Client: My target is a putative acetyltransferase from the Terrabacteria group: MLIISILNSSEMIRKAENKDVVRIYELLKQIAKLHYNLYPDFFPNDEAKYNINEVSQLVNNEKIEIFVYLENEIVLGYLIGWYENDYFFVDDLCVDEKARGKNIGKKLMVYIDEEVKVNKIRLNVWSKNSSAINFYEKLGFEAFKQVMEKRK

My starting minibinder is: MTEEERAEERGKEAAREMQKLVREQGRSAIDELAEQYLAQLSPLERKFFRIYVANKLDVVLPR

Structure prediction before any mutation:
Amino acid sequence: MLIISILNSSEMIRKAENKDVVRIYELLKQIAKLHYNLYPDFFPNDEAKYNINEVSQLVNNEKIEIFVYLENEIVLGYLIGWYENDYFFVDDLCVDEKARGKNIGKKLMVYIDEEVKVNKIRLNVWSKNSSAINFYEKLGFEAFKQVMEKRK
Amino acid sequence: MTEEERAEERGKEAAREMQKLVREQGRSAIDELAEQYLAQLSPLERKFFRIYVANKLDVVLPR
Repeated sequence: MLIISILNSSEMIRKAENKDVVRIYELLKQIAKLHYNLYPDFFPNDEAKYNINEVSQLVNNEKIEIFVYLENEIVLGYLIGWYENDYFFVDDLCVDEKARGKNIGKKLMVYIDEEVKVNKIRLNVWSKNSSAINFYEKLGFEAFKQVMEKRK
Repeated sequence: MTEEERAEERGKEAAREMQKLVREQGRSAIDELAEQYLAQLSPLERKFFRIYVANKLDVVLPR
């Protein structure tokens, strides 16, 4: 499946630029809120994984790959990742909650499949995020390992 | 600022620093880096460090 065959003329995927920093940070806050809501007794707050200065540093770090999905020049999703030795690690994939149902996550993952120069892609997903697990399983991901905890 | 608030700040900063080092060194460094930070933190600071490592790196460290 080629990315060019599934994007129409109003859609674009490209590397993130400095102008995208604020928008990426806004979306990071959405995913942080989702994780906090799934694990409210574990996380102390809904703070984003990266603050806005850290997002700027990532965008300007040559070893970090950040791709944004745009529709009509509005950023509606992003993917952050980087190469490890023999795989590409997806650190974060986020779609604007107002743009769900448009296959943006799938389009970003298809783009990565075409772009990466390794034959393995890895990521972590929190166990209570069943929609993300189902999404990745439909894309051919298989879980290797689970961390399990019992609180007495 | 309470002792708990200070410990949270120290644990969070340690996790942020570790997150940056992991991006530089690769995720294969997580176990060694975590061991180094845990050895330097108080029990209360370790509690927060583990929480923020989970937030920033998606890793549940052993207790």

Where do they meet?

Consultant: Mostly on target loops, which present aromatic F42, F43, Y50 and W126 among polar N45, E47 and K49. Strands contribute W82 and F89, and a helix adds E54 and L58. Every structure here, and every verdict on binding, comes from computation rather than measurement.

Client: What does N55Q do in the binder's third helix?

Consultant: It is predicted to improve binding and becomes the baseline. Glutamine keeps the hydrogen bond to the target's E47 backbone, adds bonds to N45 and packs against P44. Its extra reach probably suits this loop, although binder K56 loses a backbone bond.

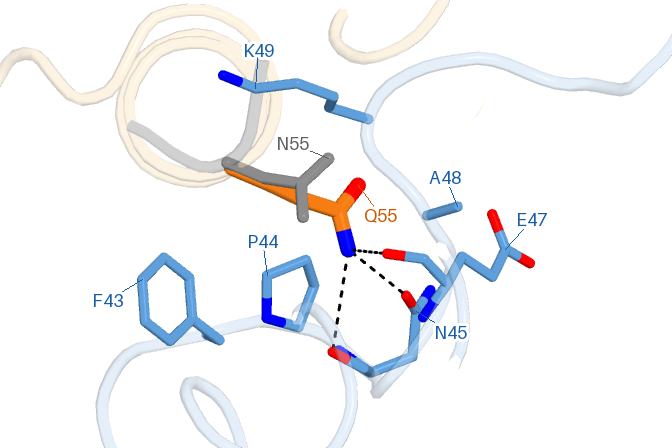
N55Q near target P44, N45 and E47, with the old side chain gray, the new orange and the target blue. These views use one predicted model apiece and draw its polar contacts as dashes; the discussion ignores those that don't recur across predictions.

Client: And R23L with P43E?

Consultant: This design is predicted to be advantageous, so both substitutions carry forward. Leucine, in the first helix, meets target L58 and W82 as arginine does, perhaps suiting those hydrophobic partners better. Binder position 43 makes no lasting contact either way, and the credit cannot be divided.

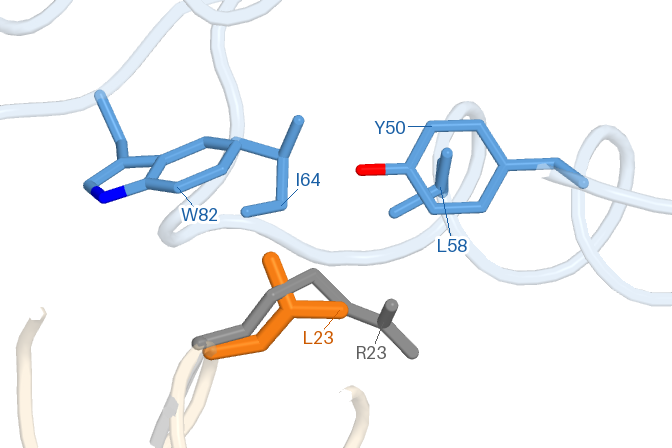
R23L beside target L58 and W82.

Client: What about S28V with Y52H?

Consultant: They are predicted to be severely damaging, leaving no reliable binding pose. In the baseline, S28 only grazes target E84, while Y52 rests on target P44 and hydrogen-bonds to N45. Losing tyrosine is a plausible cause, but unproven here.

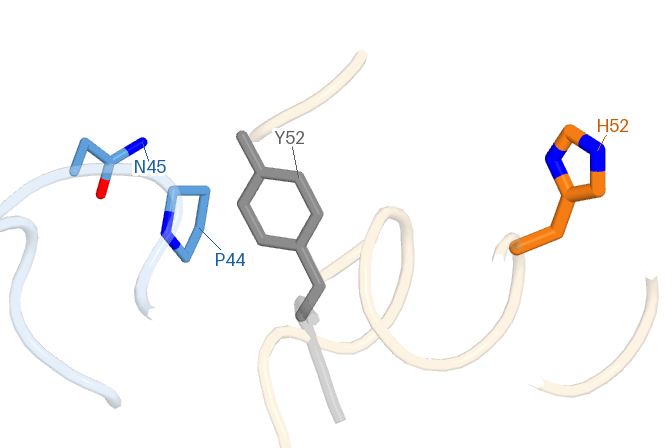
Y52H, overlaid on the earlier pose, near target P44 and N45.

Client: How do L23M and E24P fare?

Consultant: The pair is predicted to destabilize the complex greatly. Methionine trades target W82 for Y50, and position 24 loses its faint contact with target K63. Proline may also distort the first helix.

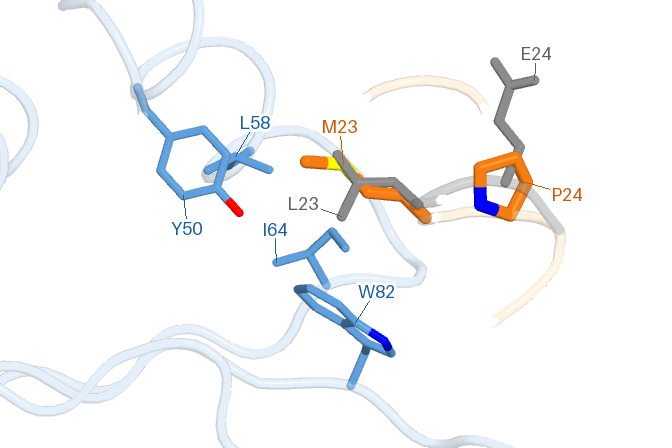
L23M and E24P with target Y50, L58 and W82.

Client: Q19M with L57M?

Consultant: These are predicted to be strongly deleterious. In the first helix, M19 gains target W82 but cannot reproduce glutamine's hydrogen bond to the K49 backbone. Position 57 stays peripheral. Binder Q55 also loses its bonds to target N45, which may add to the cost.

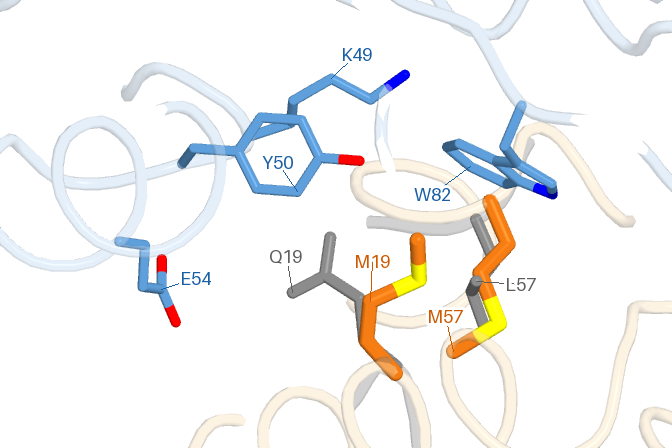
Q19M and L57M with target K49, Y50 and W82.

Client: What happens with L23A and Y52F?

Consultant: Binding is predicted to be greatly impaired. Alanine falls short of target L58 and W82, while phenylalanine keeps P44 but lacks the hydroxyl that bonds to N45. Either loss could matter.

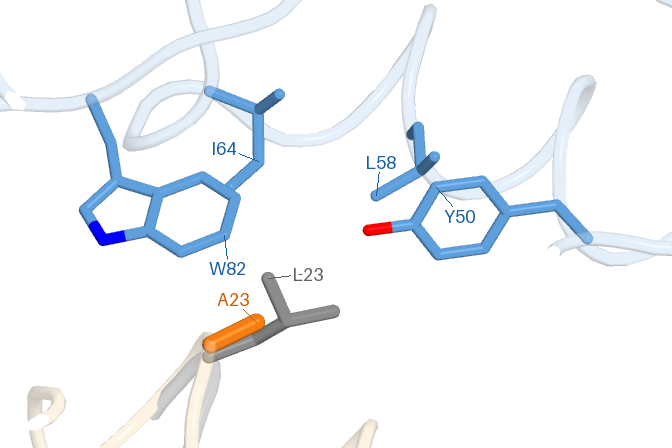
L23A near target L58, I64 and W82.

Client: And E24Q with I51A?

Consultant: Together they are predicted to be beneficial, and they join the baseline. Position 24 still just brushes target K63. In the third helix, A51 retains target P44, and binder A54 gains F43. Less bulk may let the helix settle closer, though neither substitution is isolated.

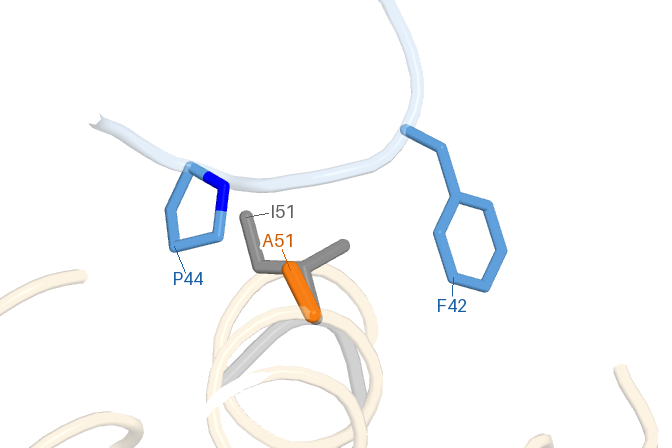
I51A beside target F42 and P44.

Client: Q19L with Q24M?

Consultant: This design is predicted to impair binding sharply. Leucine keeps target Y50 but, like methionine, forfeits the K49 backbone bond, suggesting that glutamine's amide matters. M24 remains marginal, and binder R27 loses target W82.

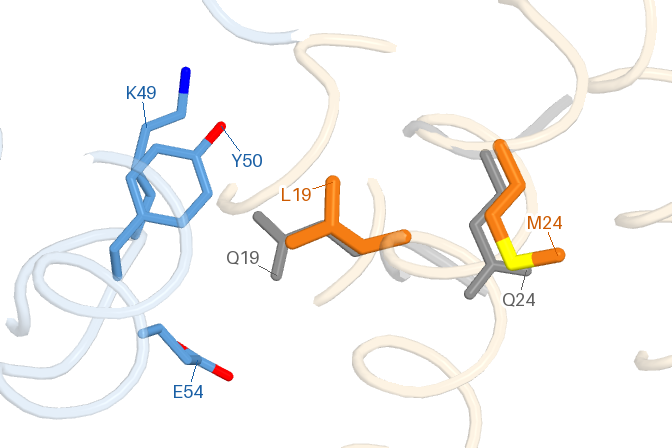
Q19L and Q24M with target K49 and Y50.

Client: What about M18L?

Consultant: It is predicted to be neutral, and the baseline keeps methionine. Neither side chain in this first-helix position consistently touches the target.

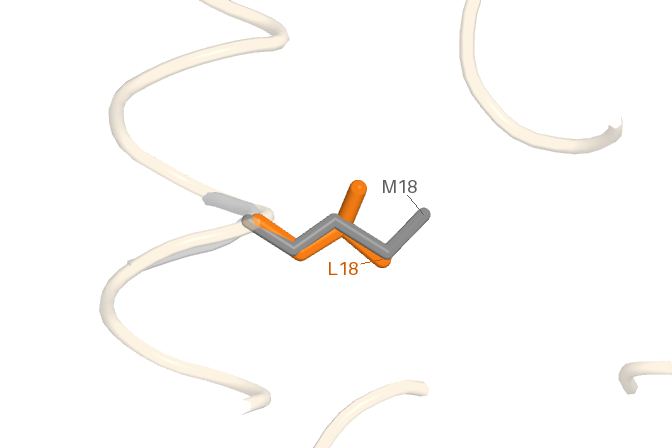
M18L, with no target residue near enough to show.

Client: R16Y with K56R?

Consultant: They are predicted to destabilize the complex. Y16 adds a hydrogen bond to the existing packing on target E54, and R56 swaps a faint K49 contact for an E54 salt bridge. However, binder Q19 loses target K49 and Y50, and R27 loses W82, possibly outweighing those gains.

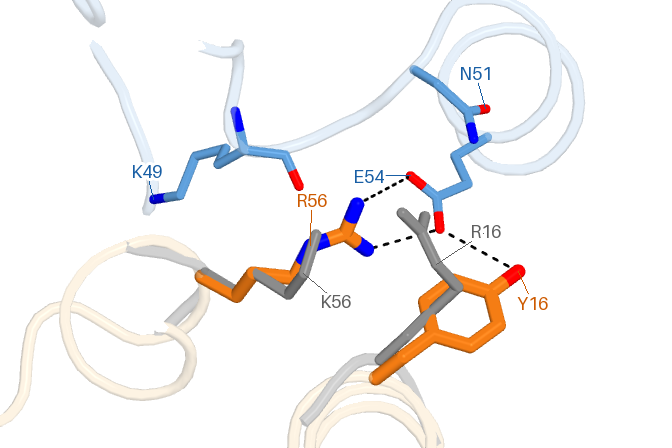
R16Y and K56R near target K49 and E54.

Client: How does Y52K do?

Consultant: It is predicted to be highly damaging. Lysine bonds to the target's A48 backbone but abandons P44 and N45, and binder Q19 and R27 lose contacts too. This lone substitution supports the inference that tyrosine's ring and hydroxyl suit the loop.

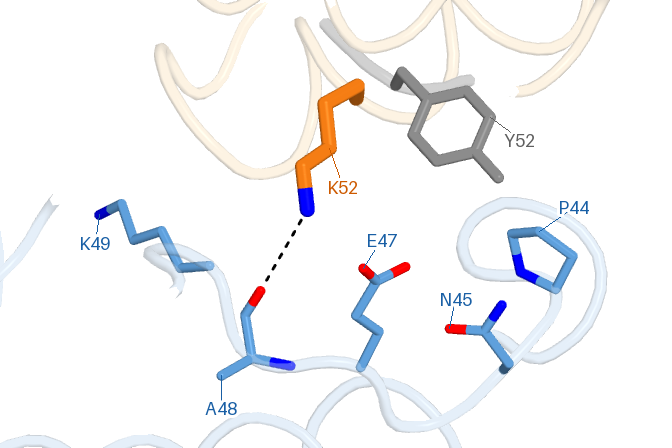
Y52K near target P44, N45 and A48.

Client: And D58G with V60P in the binder's tail?

Consultant: A strongly deleterious effect is predicted. Glycine gives up aspartate's salt bridge to target K49 and hydrogen bond to W126. Proline keeps W126 and V147 but loses F42. Both may also reshape the tail's backbone.

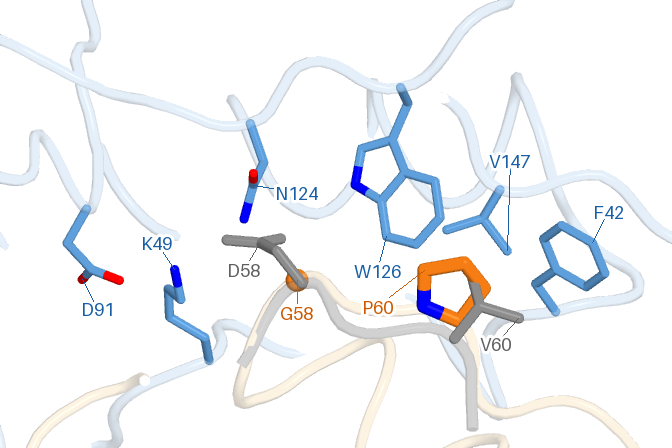
D58G and V60P with target F42, K49, W126 and V147.

Client: What does A54L do?

Consultant: It is predicted to destabilize the complex severely. Leucine touches the same target aromatics as alanine, F42, F43 and W126, but binder D58 loses its hydrogen bond to W126 and V60 its packing there. The added bulk probably crowds the tail away.

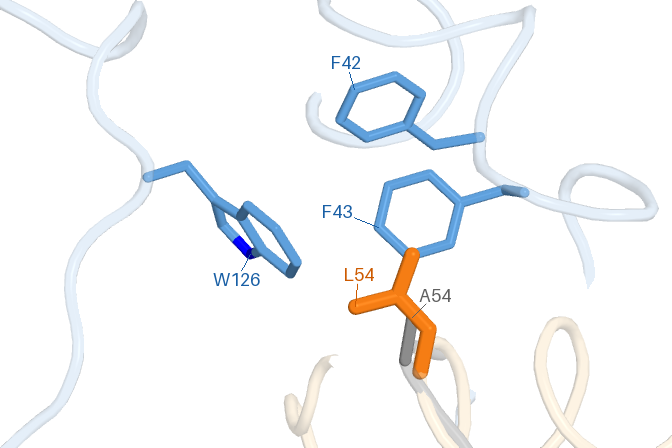
A54L against target F42, F43 and W126.

Client: R27S with Y52F?

Consultant: This combination is predicted to be very damaging. In the second helix, serine keeps the backbone bond to target E84 and adds a side-chain bond, but loses arginine's packing across W82, E84 and F89. F52 again drops the N45 bond, so the blame remains uncertain.

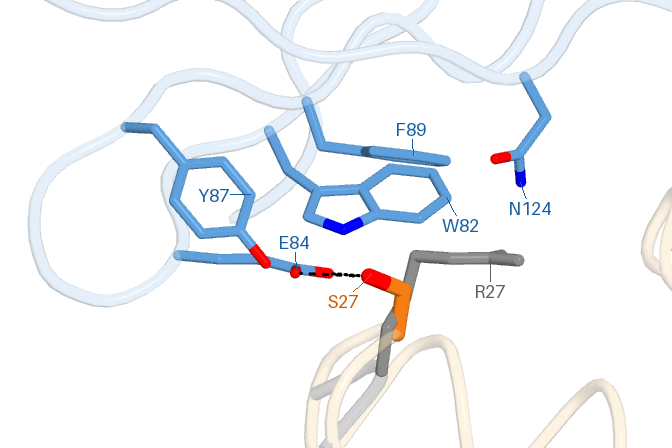
R27S near target W82, E84 and F89.

Client: K56F with D58H?

Consultant: They are predicted to impair binding heavily. Both rings pack on target K49, and histidine's backbone bonds to N124, but the K49 salt bridge and W126 hydrogen bond disappear. Binder A54 also loses target F43, perhaps because the bulkier residues shift the helix.

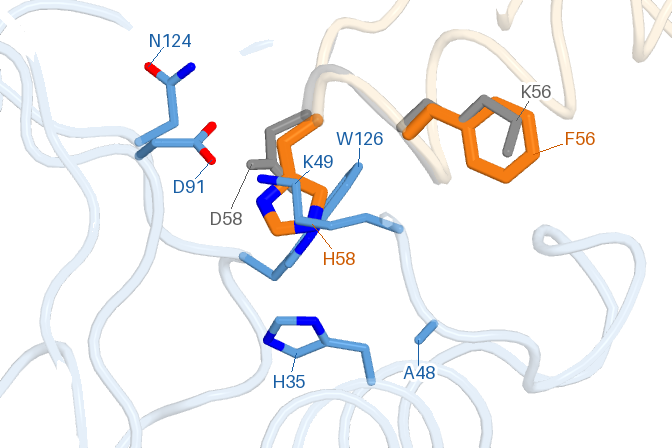
K56F and D58H near target K49, N124 and W126.

Client: And D58N?

Consultant: It is predicted to be tolerated, with little change, so the baseline keeps aspartate. Asparagine replaces the salt bridge to target K49 with a hydrogen bond and exchanges W126 contacts for a backbone bond to N124. Relief from repulsion by target D91 may offset the losses. The negative charge therefore seems dispensable.

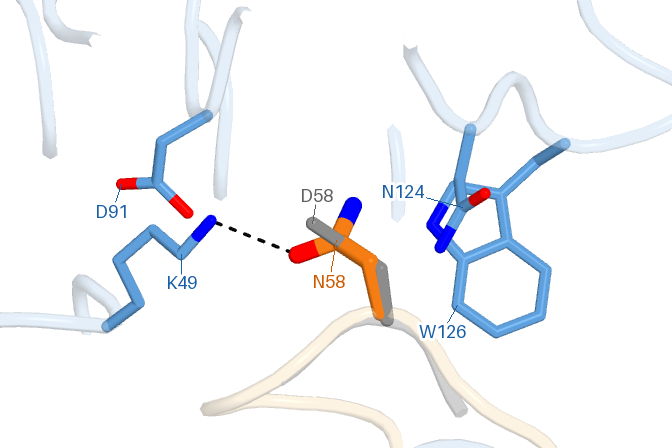
D58N among target K49, D91, N124 and W126.

Client: What about A54L with D58N?

Consultant: The pair is predicted to be strongly deleterious. L54 keeps its aromatic neighbors, N58 packs on target N124 and W126 without bonding to K49, and binder V60 again loses W126. Given the single substitutions, leucine is the likely cause.

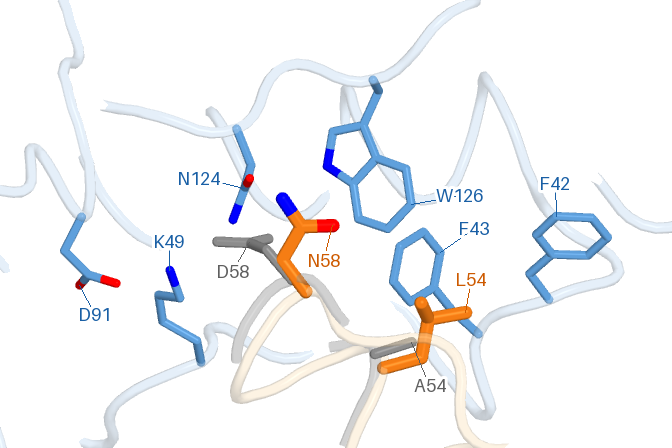
A54L and D58N with target F42, F43, K49 and W126.

Client: Which design is best overall?

Consultant: The one carrying R23L, E24Q, P43E, I51A and N55Q, which is predicted to bind far better than the start, with a confidently modelled interface: MTEEERAEERGKEAAREMQKLVLQQGRSAIDELAEQYLAQLSELERKFFRAYVAQKLDVVLPR

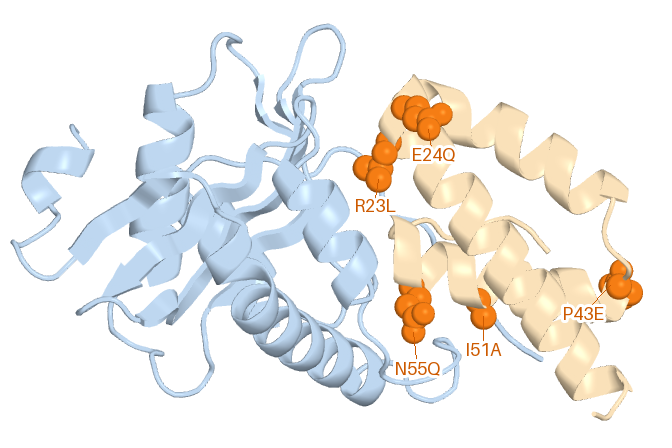
The final complex, with the target pale blue, the binder pale orange and substituted side chains as orange spheres.

Client: So what does this target want from a binder?

Consultant: The predictions favor a close-fitting third helix: glutamine at 55 and tyrosine at 52 to engage target P44 and N45, and small alanine at 54 against F42, F43 and W126. In the tail, aspartate or asparagine at 58 suits target K49, while V60 covers nearby hydrophobic residues.

With less certainty, since the evidence comes from paired substitutions, they favor alanine at 51, glutamine at 19 for the target's K49 backbone, leucine at 23 against W82, and arginine at 27 across W82 and F89.

They argue against enlarging position 54 or replacing Y52, and more tentatively against hydrophobic residues at 19, proline at 24 or 60, and new contacts that displace established ones.